Side-chain replacements in a minibinder against the feline calicivirus peptidase

The target is the peptidase C24 domain of the feline calicivirus genome polyprotein. Its site combines strands and loops, with aromatic, aliphatic and proline side chains lying among several basic ones.

Target sequence: GPGTKFHKNAIGSVTDVCGEHKGYCVHMGHGVYATVAHVAKGDSFFLGERIFDLKTNGEFCCFRSTKILPSAAPFFPGKPTRDPWGSPVATEWKPKPYTTTSGKIVGCFATTSTETHPGDCGLPYIDDNGRVTGLHTGSGGPKTPSAKLVVPYVHID

The binder has 68 residues and meets the site with two helices.

Starting sequence: SLAEFFKQSVKELKEFRAKARRELAEARKAGDKEEAAQLEVAIEWLNFLIRFFEELVKDEEAKERAAQ

Structure prediction before any mutation:
């Protein structure tokens, strides 16, 4: 990834048919990958293998691949504390759904001061225990540095 | 086995869903509409993951039977 601090060996590029980078996926283990729906829709590829049978829930999606990255990242529905580059994030309790060009999004939002770009979608946000609690979905505009989390925040006692 | 790994994932997700359902009931009782809405979305996401991993269990068990 582009200088990401966490789970580098669990992160892969999702590409178009020409091999051009569209966004990222994160290895959940044993060939199961998570990514963002607007990254993976259409003719999308991972390590040269066409992504088939994409399973989605809003912007969160999963797929299987025969290509196995060296590491996997644990997923957990909770608050992130760091963005993909290690910078602290602020989280807000914003459960209101809204519509984007890529679909309807509901969940907790994280705000980061780190500049992000369209190809950063799918990069993992993490908690203090290194667990992935969200994926970068981009924003509604180019000047909005906030990250939207696709793994819902749940209170855990 | 791979099937056993996915079965463990299903078990853990179901346990977390059960906890989320209890918290949802408490939020509704307290009149906390925002917390309730958030938990409803979390439960929907958990239902999705449970279905996804349950299909993986079925696929891997079928492969194991075919390998006999």
């Amino acid at each position: 990834g582009p200088g990401t601090k966490f789970h580098k060996n669990a992160i892969g590029s999702v590409t178009d048919v020409c091999g051009e980078h569209k966004g990222y996926c994160v290895h959940m283990g044993h060939g199961v990958y998570a990514t963002v729906a607007h990254v993976a829709k259409g003719d999308s590829f991972f390590l040269g293998e066409r992504i088939f049978d994409l399973k989605t829930n809003g912007e969160f999606c999963c797929f299987r691949s025969t290509k196995i990255l060296p590491s996997a990242a644990p997923f957990f529905p909770g608050k992130p504390t760091r963005d993909p580059w290690g910078s602290p994030v602020a989280t807000e309790w914003k459960p209101k759904p809204y519509t984007t060009t890529s679909g309807k999004i509901v969940g907790c939002f994280a705000t980061t001061s780190t500049e992000t770009h369209p190809g950063d979608c799918g990069l993992p946000y993490i908690d203090d225990n290194g667990r992935v609690t969200g994926l970068h979905t981009g924003s509604g505009g180019p000047k909005t540095p906030s990250a939207k989390l696709v793994v819902p925040y749940v209170h855990i006692d | 086995s791979l099937a056993e790994f996915f079965k463990q994932s299903v078990k853990e997700l179901k346990e977390f869903r059960a906890k989320a359902r209890r918290e949802l009931a408490e939020a509704r009782k307290a009149g906390d509409k925002e917390e309730a809405a958030q938990l409803e979305v979390a439960i929907e996401w958990l239902n999705f993951l449970i279905r996804f991993f349950e299909e993986l269990v079925k696929d891997e068990e079928a492969k194991e039977r075919a390998a006999q």

All structures and effects on binding are computational judgments drawn from a model of the interface, not measurements. Each candidate is made from and compared with the baseline, the best design so far, which is initially the starting sequence.

The first candidate combines A42M, W45I and D59E in helix 2. A42 rests on target P152 and V154, W45 covers target F60, P77, V151 and P152, and D59 has no steady partner. Predicted binding is about the same, and the baseline stays. M42 reaches target P77 and G78, I45 keeps most of the tryptophan's partners, and E59 forms a salt bridge with target R64. Gains and losses may cancel.

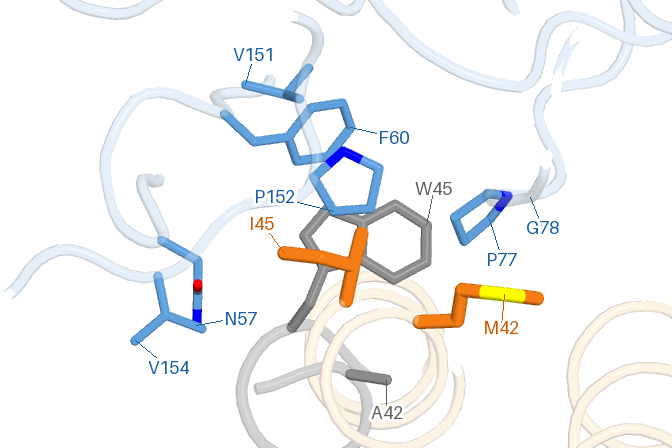
W45I and A42M near target F60, P77 and P152, with old side chains gray, new ones orange and target residues blue. The close-ups each come from a single predicted structure, whose polar contacts are dashed; only those that persist from model to model count as bonds in the text.

F48V replaces a helix 2 ring that lies across target strand residues K55, T56, N57 and F60. Predicted binding is far weaker. The valine only grazes K55 and the binder shifts, suggesting that a short side chain cannot span this surface.

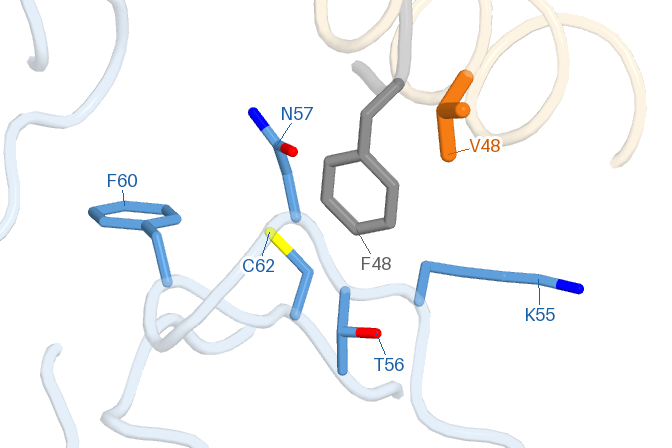
F48V beside target K55, T56, N57 and F60.

One turn along, F52Q alters a residue packed against target V32, K55 and C62. The result is much weaker predicted binding, with no reliable placement of the binder. A polar amide is probably a poor substitute for a ring on this largely nonpolar patch.

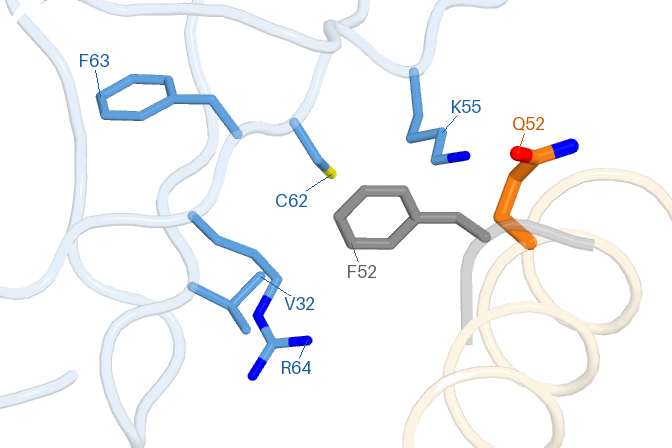
F52Q with target V32, K55 and C62.

A42F enlarges the helix 2 alanine that touches target P152 and V154. Predicted binding weakens sharply, and the binding position becomes uncertain. Since methionine is tolerated here alongside W45I, the difficulty may be a rigid ring next to the binder's bulky W45, more than size alone.

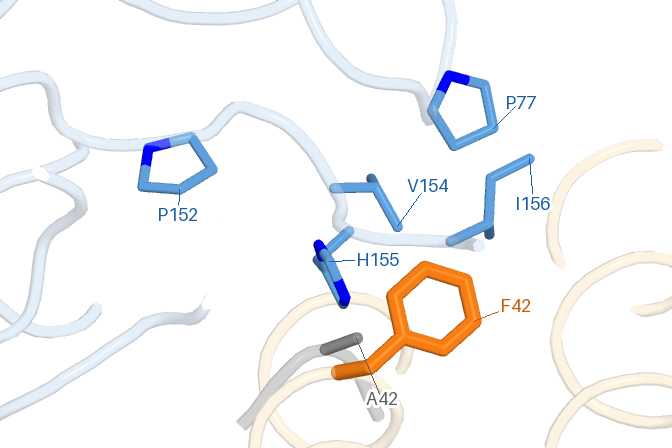
A42F near target P77, P152 and V154.

E35W, W45M and F48V come together in helix 2. E35 hydrogen-bonds to target H155, while W45 and F48 both lie against target F60 and its surroundings. This candidate has far weaker predicted binding and no dependable pose. F48V is damaging alone and could suffice to explain this.

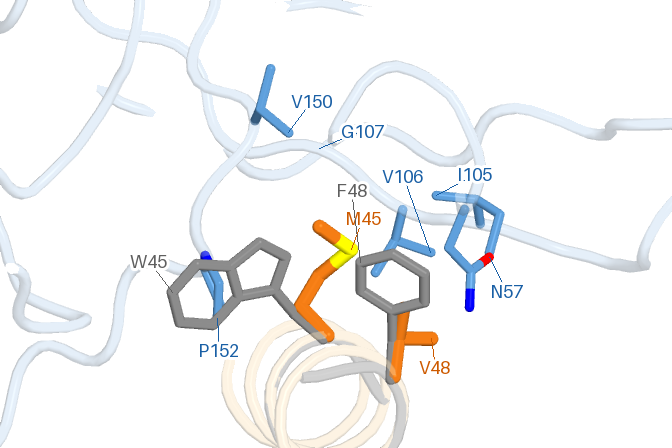
W45M and F48V near target N57, V106 and P152, with the baseline overlaid on the candidate's pose.

The next candidate carries F5L, Q38W and E60Q. F5 in helix 1 touches target H30, while in helix 2 Q38 touches target P95 and E60 pairs with target R64. Binding is predicted to be far weaker. L5 keeps its contact and W38 adds target W93, C108 and P152, but the salt bridge becomes a hydrogen bond and binder W45 leaves target P152. These losses may outweigh the added packing.

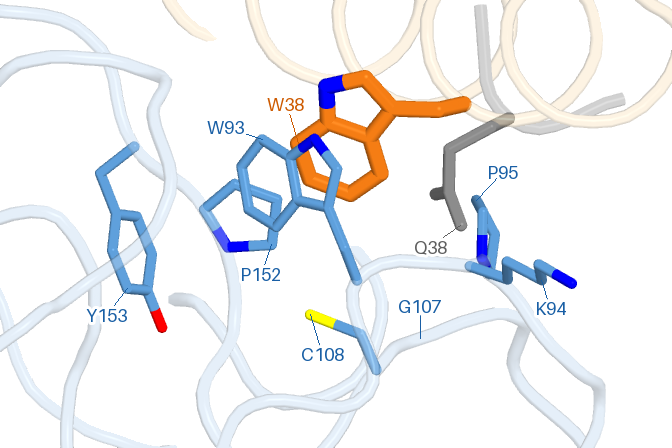
Q38W among target W93, P95, C108 and P152.

A20L, W45V and F48Q change a helix 1 alanine that brushes target V154 and the two rings over target F60. Predicted binding falls steeply. The binder adopts a different pose, with V45 and Q48 both against target V154 and L20 lacking a steady partner. Removing both rings probably releases helix 2 from the strands.

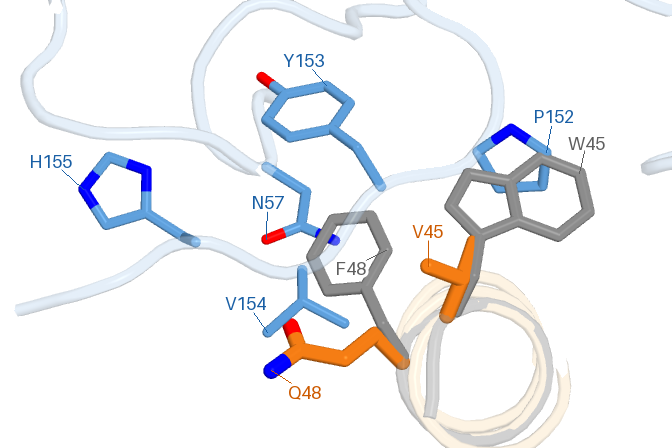
W45V and F48Q near target P152, Y153 and V154, with the baseline overlaid on the candidate's pose.

K19F replaces a helix 1 lysine that lies against target I156 and D157 and hydrogen-bonds to the D157 backbone. Much weaker binding is predicted. F19 finds no lasting contact and the binder shifts, plausibly because the ring cannot supply that hydrogen bond.

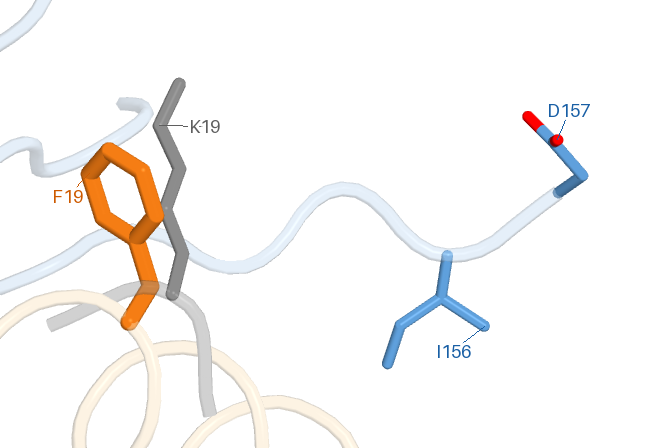
K19F with target I156 and D157.

F5G, Q38Y and W45I alter residues touching target H30, P95 and the F60 patch, respectively. Predicted binding is weaker. In a shifted pose, Y38 hydrogen-bonds to the target backbone from P77 to K79, but G5 loses target H30 and I45 retains only target F60 and P152. Lost packing may be responsible, though no single replacement can be blamed.

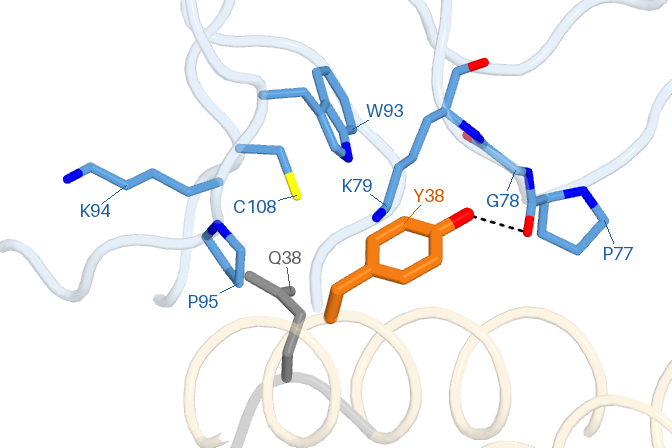
Q38Y beside target P77, G78, K79 and W93.

Another candidate joins F16E, W45I and E54Q. Of the original residues, only W45, on the target's F60 patch, has steady contacts. The combination weakens predicted binding. E16 in helix 1 meets target F76, Q54 stays free, and I45 slides off target F60 as the binder moves. Binder F6 also leaves target H30, so the shift may cost useful packing.

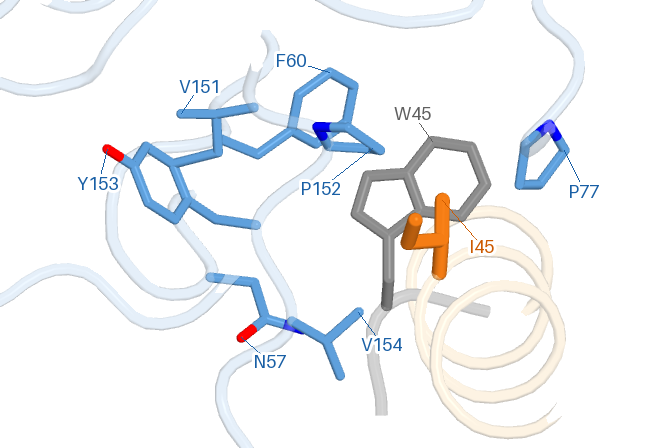
W45I near target F60, P77, P152 and V154.

E23Y replaces a helix 1 glutamate that only skims target V154 through D157. Predicted binding is stronger, and this candidate becomes the baseline. Y23 settles against target H155 and I156. The ring probably offers a better packing surface while removing a negative charge near target D157.

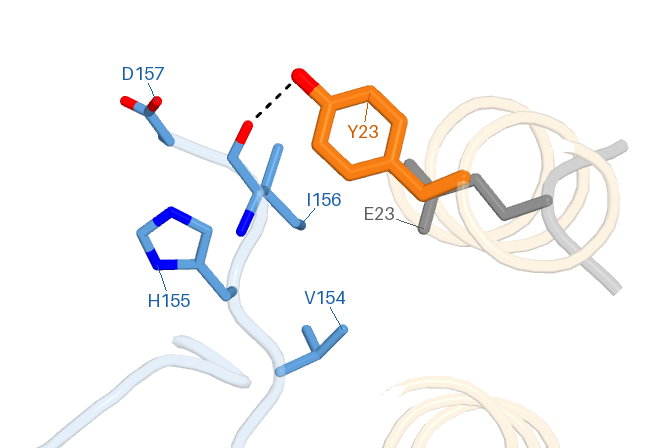
E23Y alongside target V154, H155, I156 and D157.

Q38W is tested alone on this baseline, where Q38 touches target W93 and Y153. Predicted binding is probably weaker. W38 keeps both partners and adds target C108, while binder K19 loses target I156. The contacts offer no clear explanation.

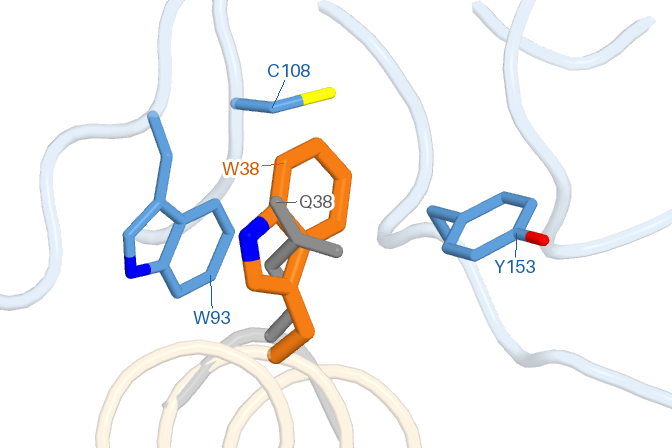
Q38W with target W93, C108 and Y153.

L39I changes the branching of a helix 2 side chain resting on target V154. Predicted binding is essentially unchanged, and the replacement is not kept. I39 makes the same contact, so either aliphatic shape appears to serve.

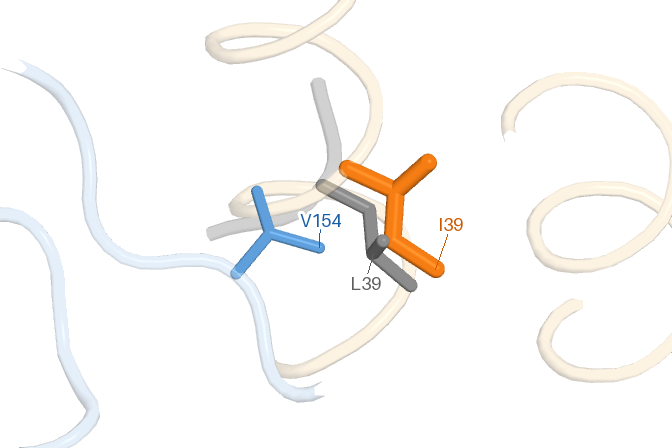
L39I beside target V154.

A20Y, Q38F and W45I are then combined. A20 has no steady partner, Q38 touches target W93 and Y153, and W45 covers the target's F60 patch. Stronger binding is predicted, and all three enter the baseline. Y20 hydrogen-bonds to the target P77 backbone, F38 lies on target G78 and K79, and I45 contacts target N57, F60, P77 and P152. Binder E12 and L13 gain target F76, while binder K19 and Y23 leave target I156. The benefit may come from engaging the F76 to K79 loop with both helices, and it belongs to the set as a whole.

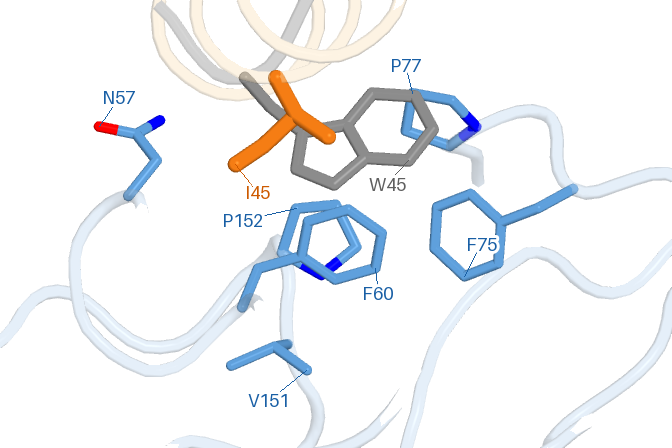
W45I among target N57, F60, P77 and P152.

F38Y adds a hydroxyl to the ring on target G78 and K79. Predicted binding is far weaker. Y38 hydrogen-bonds to the target backbone at P77 and G78, but the pose shifts and binder E12 and L13 lose target F76. Accommodating the hydroxyl may pull helix 1 out of place.

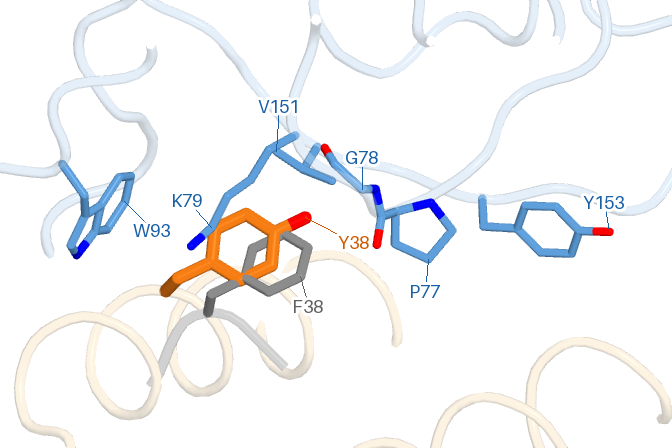
F38Y near target P77, G78, K79 and W93.

E12L replaces the helix 1 glutamate lying against target F76. The prediction is for weaker binding. L12 instead meets target V154 and I156, and binder L13 also leaves F76. Leucine may favor a competing nonpolar patch at the loop's expense.

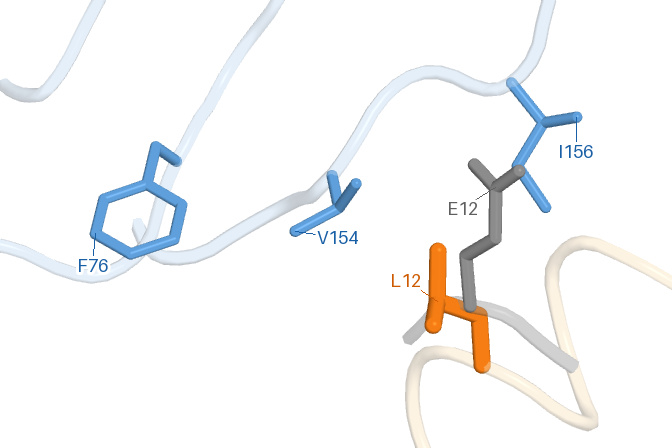
E12L with target F76, V154 and I156.

L13Y changes the neighboring residue, which also touches target F76. Predicted binding is slightly stronger, and the replacement joins the baseline. Y13 preserves the packing and adds a hydrogen bond to the target F75 backbone, a likely source of the small gain.

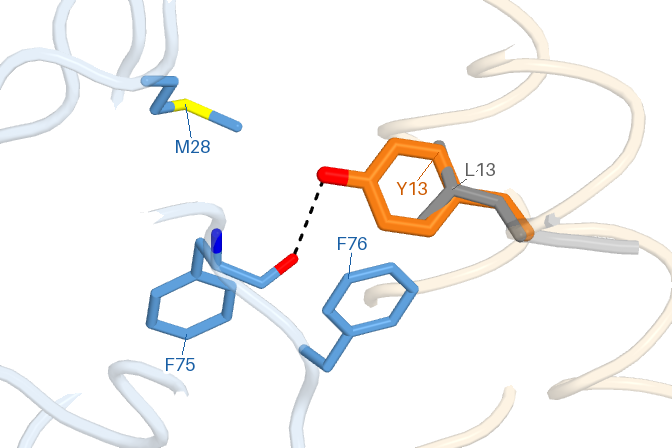
L13Y beside target M28, F75 and F76.

F5G, F6Y and F16E replace three helix 1 rings. F5 touches target G29 and H30, F6 target H30, V32 and R64, and F16 target F76 and R131. Predicted binding hardly changes, so the baseline stands. G5 gives up most of its contact, perhaps offset by a hydrogen bond from Y6 to the target H30 backbone and a salt bridge from E16 to target R131.

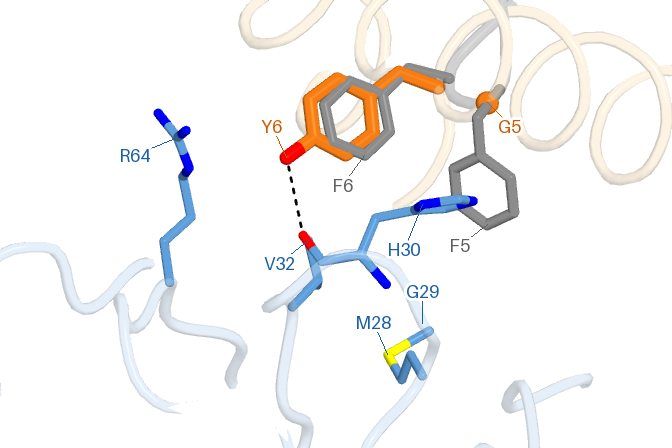
F6Y and F5G near target G29, H30, V32 and R64.

L2N, F48R and L49V alter L2 on target H30, F48 on the target strands, and L49 on target F60 and F75. Predicted binding is much weaker, and the binder cannot be placed with confidence. Arginine removes the ring and may be repelled by target K55, although the other replacements could contribute.

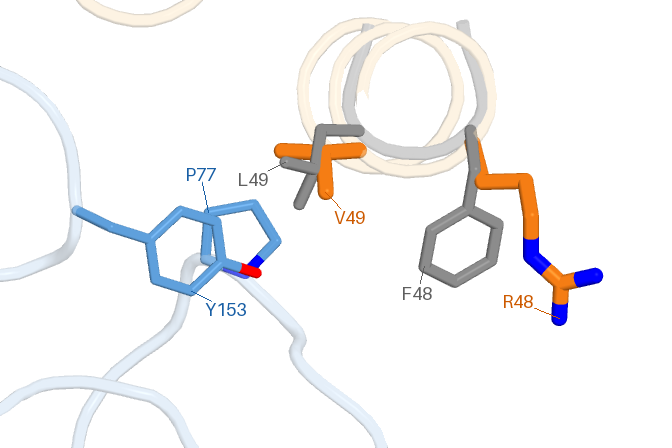
L49V and F48R with target P77 and Y153, with the baseline overlaid on the candidate's pose.

The best design carries L13Y, A20Y, E23Y, Q38F and W45I. Its predicted binding is far stronger than that of the start, and its interface is modelled with confidence.

Final sequence: SLAEFFKQSVKEYKEFRAKYRRYLAEARKAGDKEEAAFLEVAIEILNFLIRFFEELVKDEEAKERAAQ

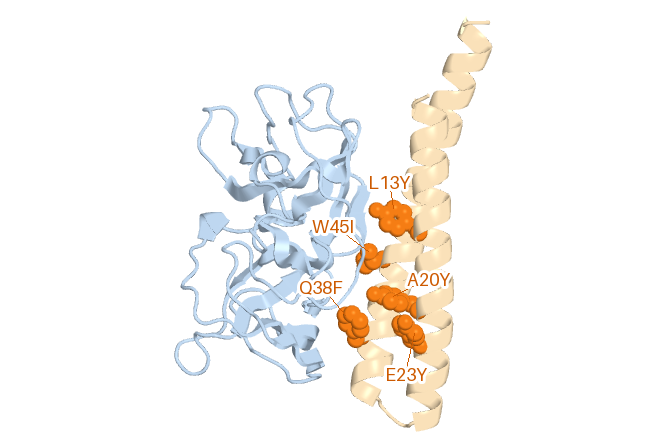
The final complex, with the target pale blue, the binder pale orange and side chains that differ from the start as orange spheres.

The predictions favor a nonpolar face on helix 2, with F48 and F52 spread over the target strands and I45 and L49 against target F60. Binder L2, F5 and F6 cover target H30, while binder E35 and E60 pair with target K79 and R64. The target loop from F75 to K79 suits aromatic side chains: tyrosines at binder positions 13 and 20 that bond to its backbone, and phenylalanine at 38, the latter two supported only in combination with I45. Tyrosine is also favored over glutamate at 23, although it has no steady contact in the final complex.

The predictions disfavor small or polar residues at binder position 48, glutamine at 52, leucine at 12, tyrosine at 38 and, in the starting context, phenylalanine at 19 or 42. Extra local contacts are not expected to help when they displace the packing elsewhere.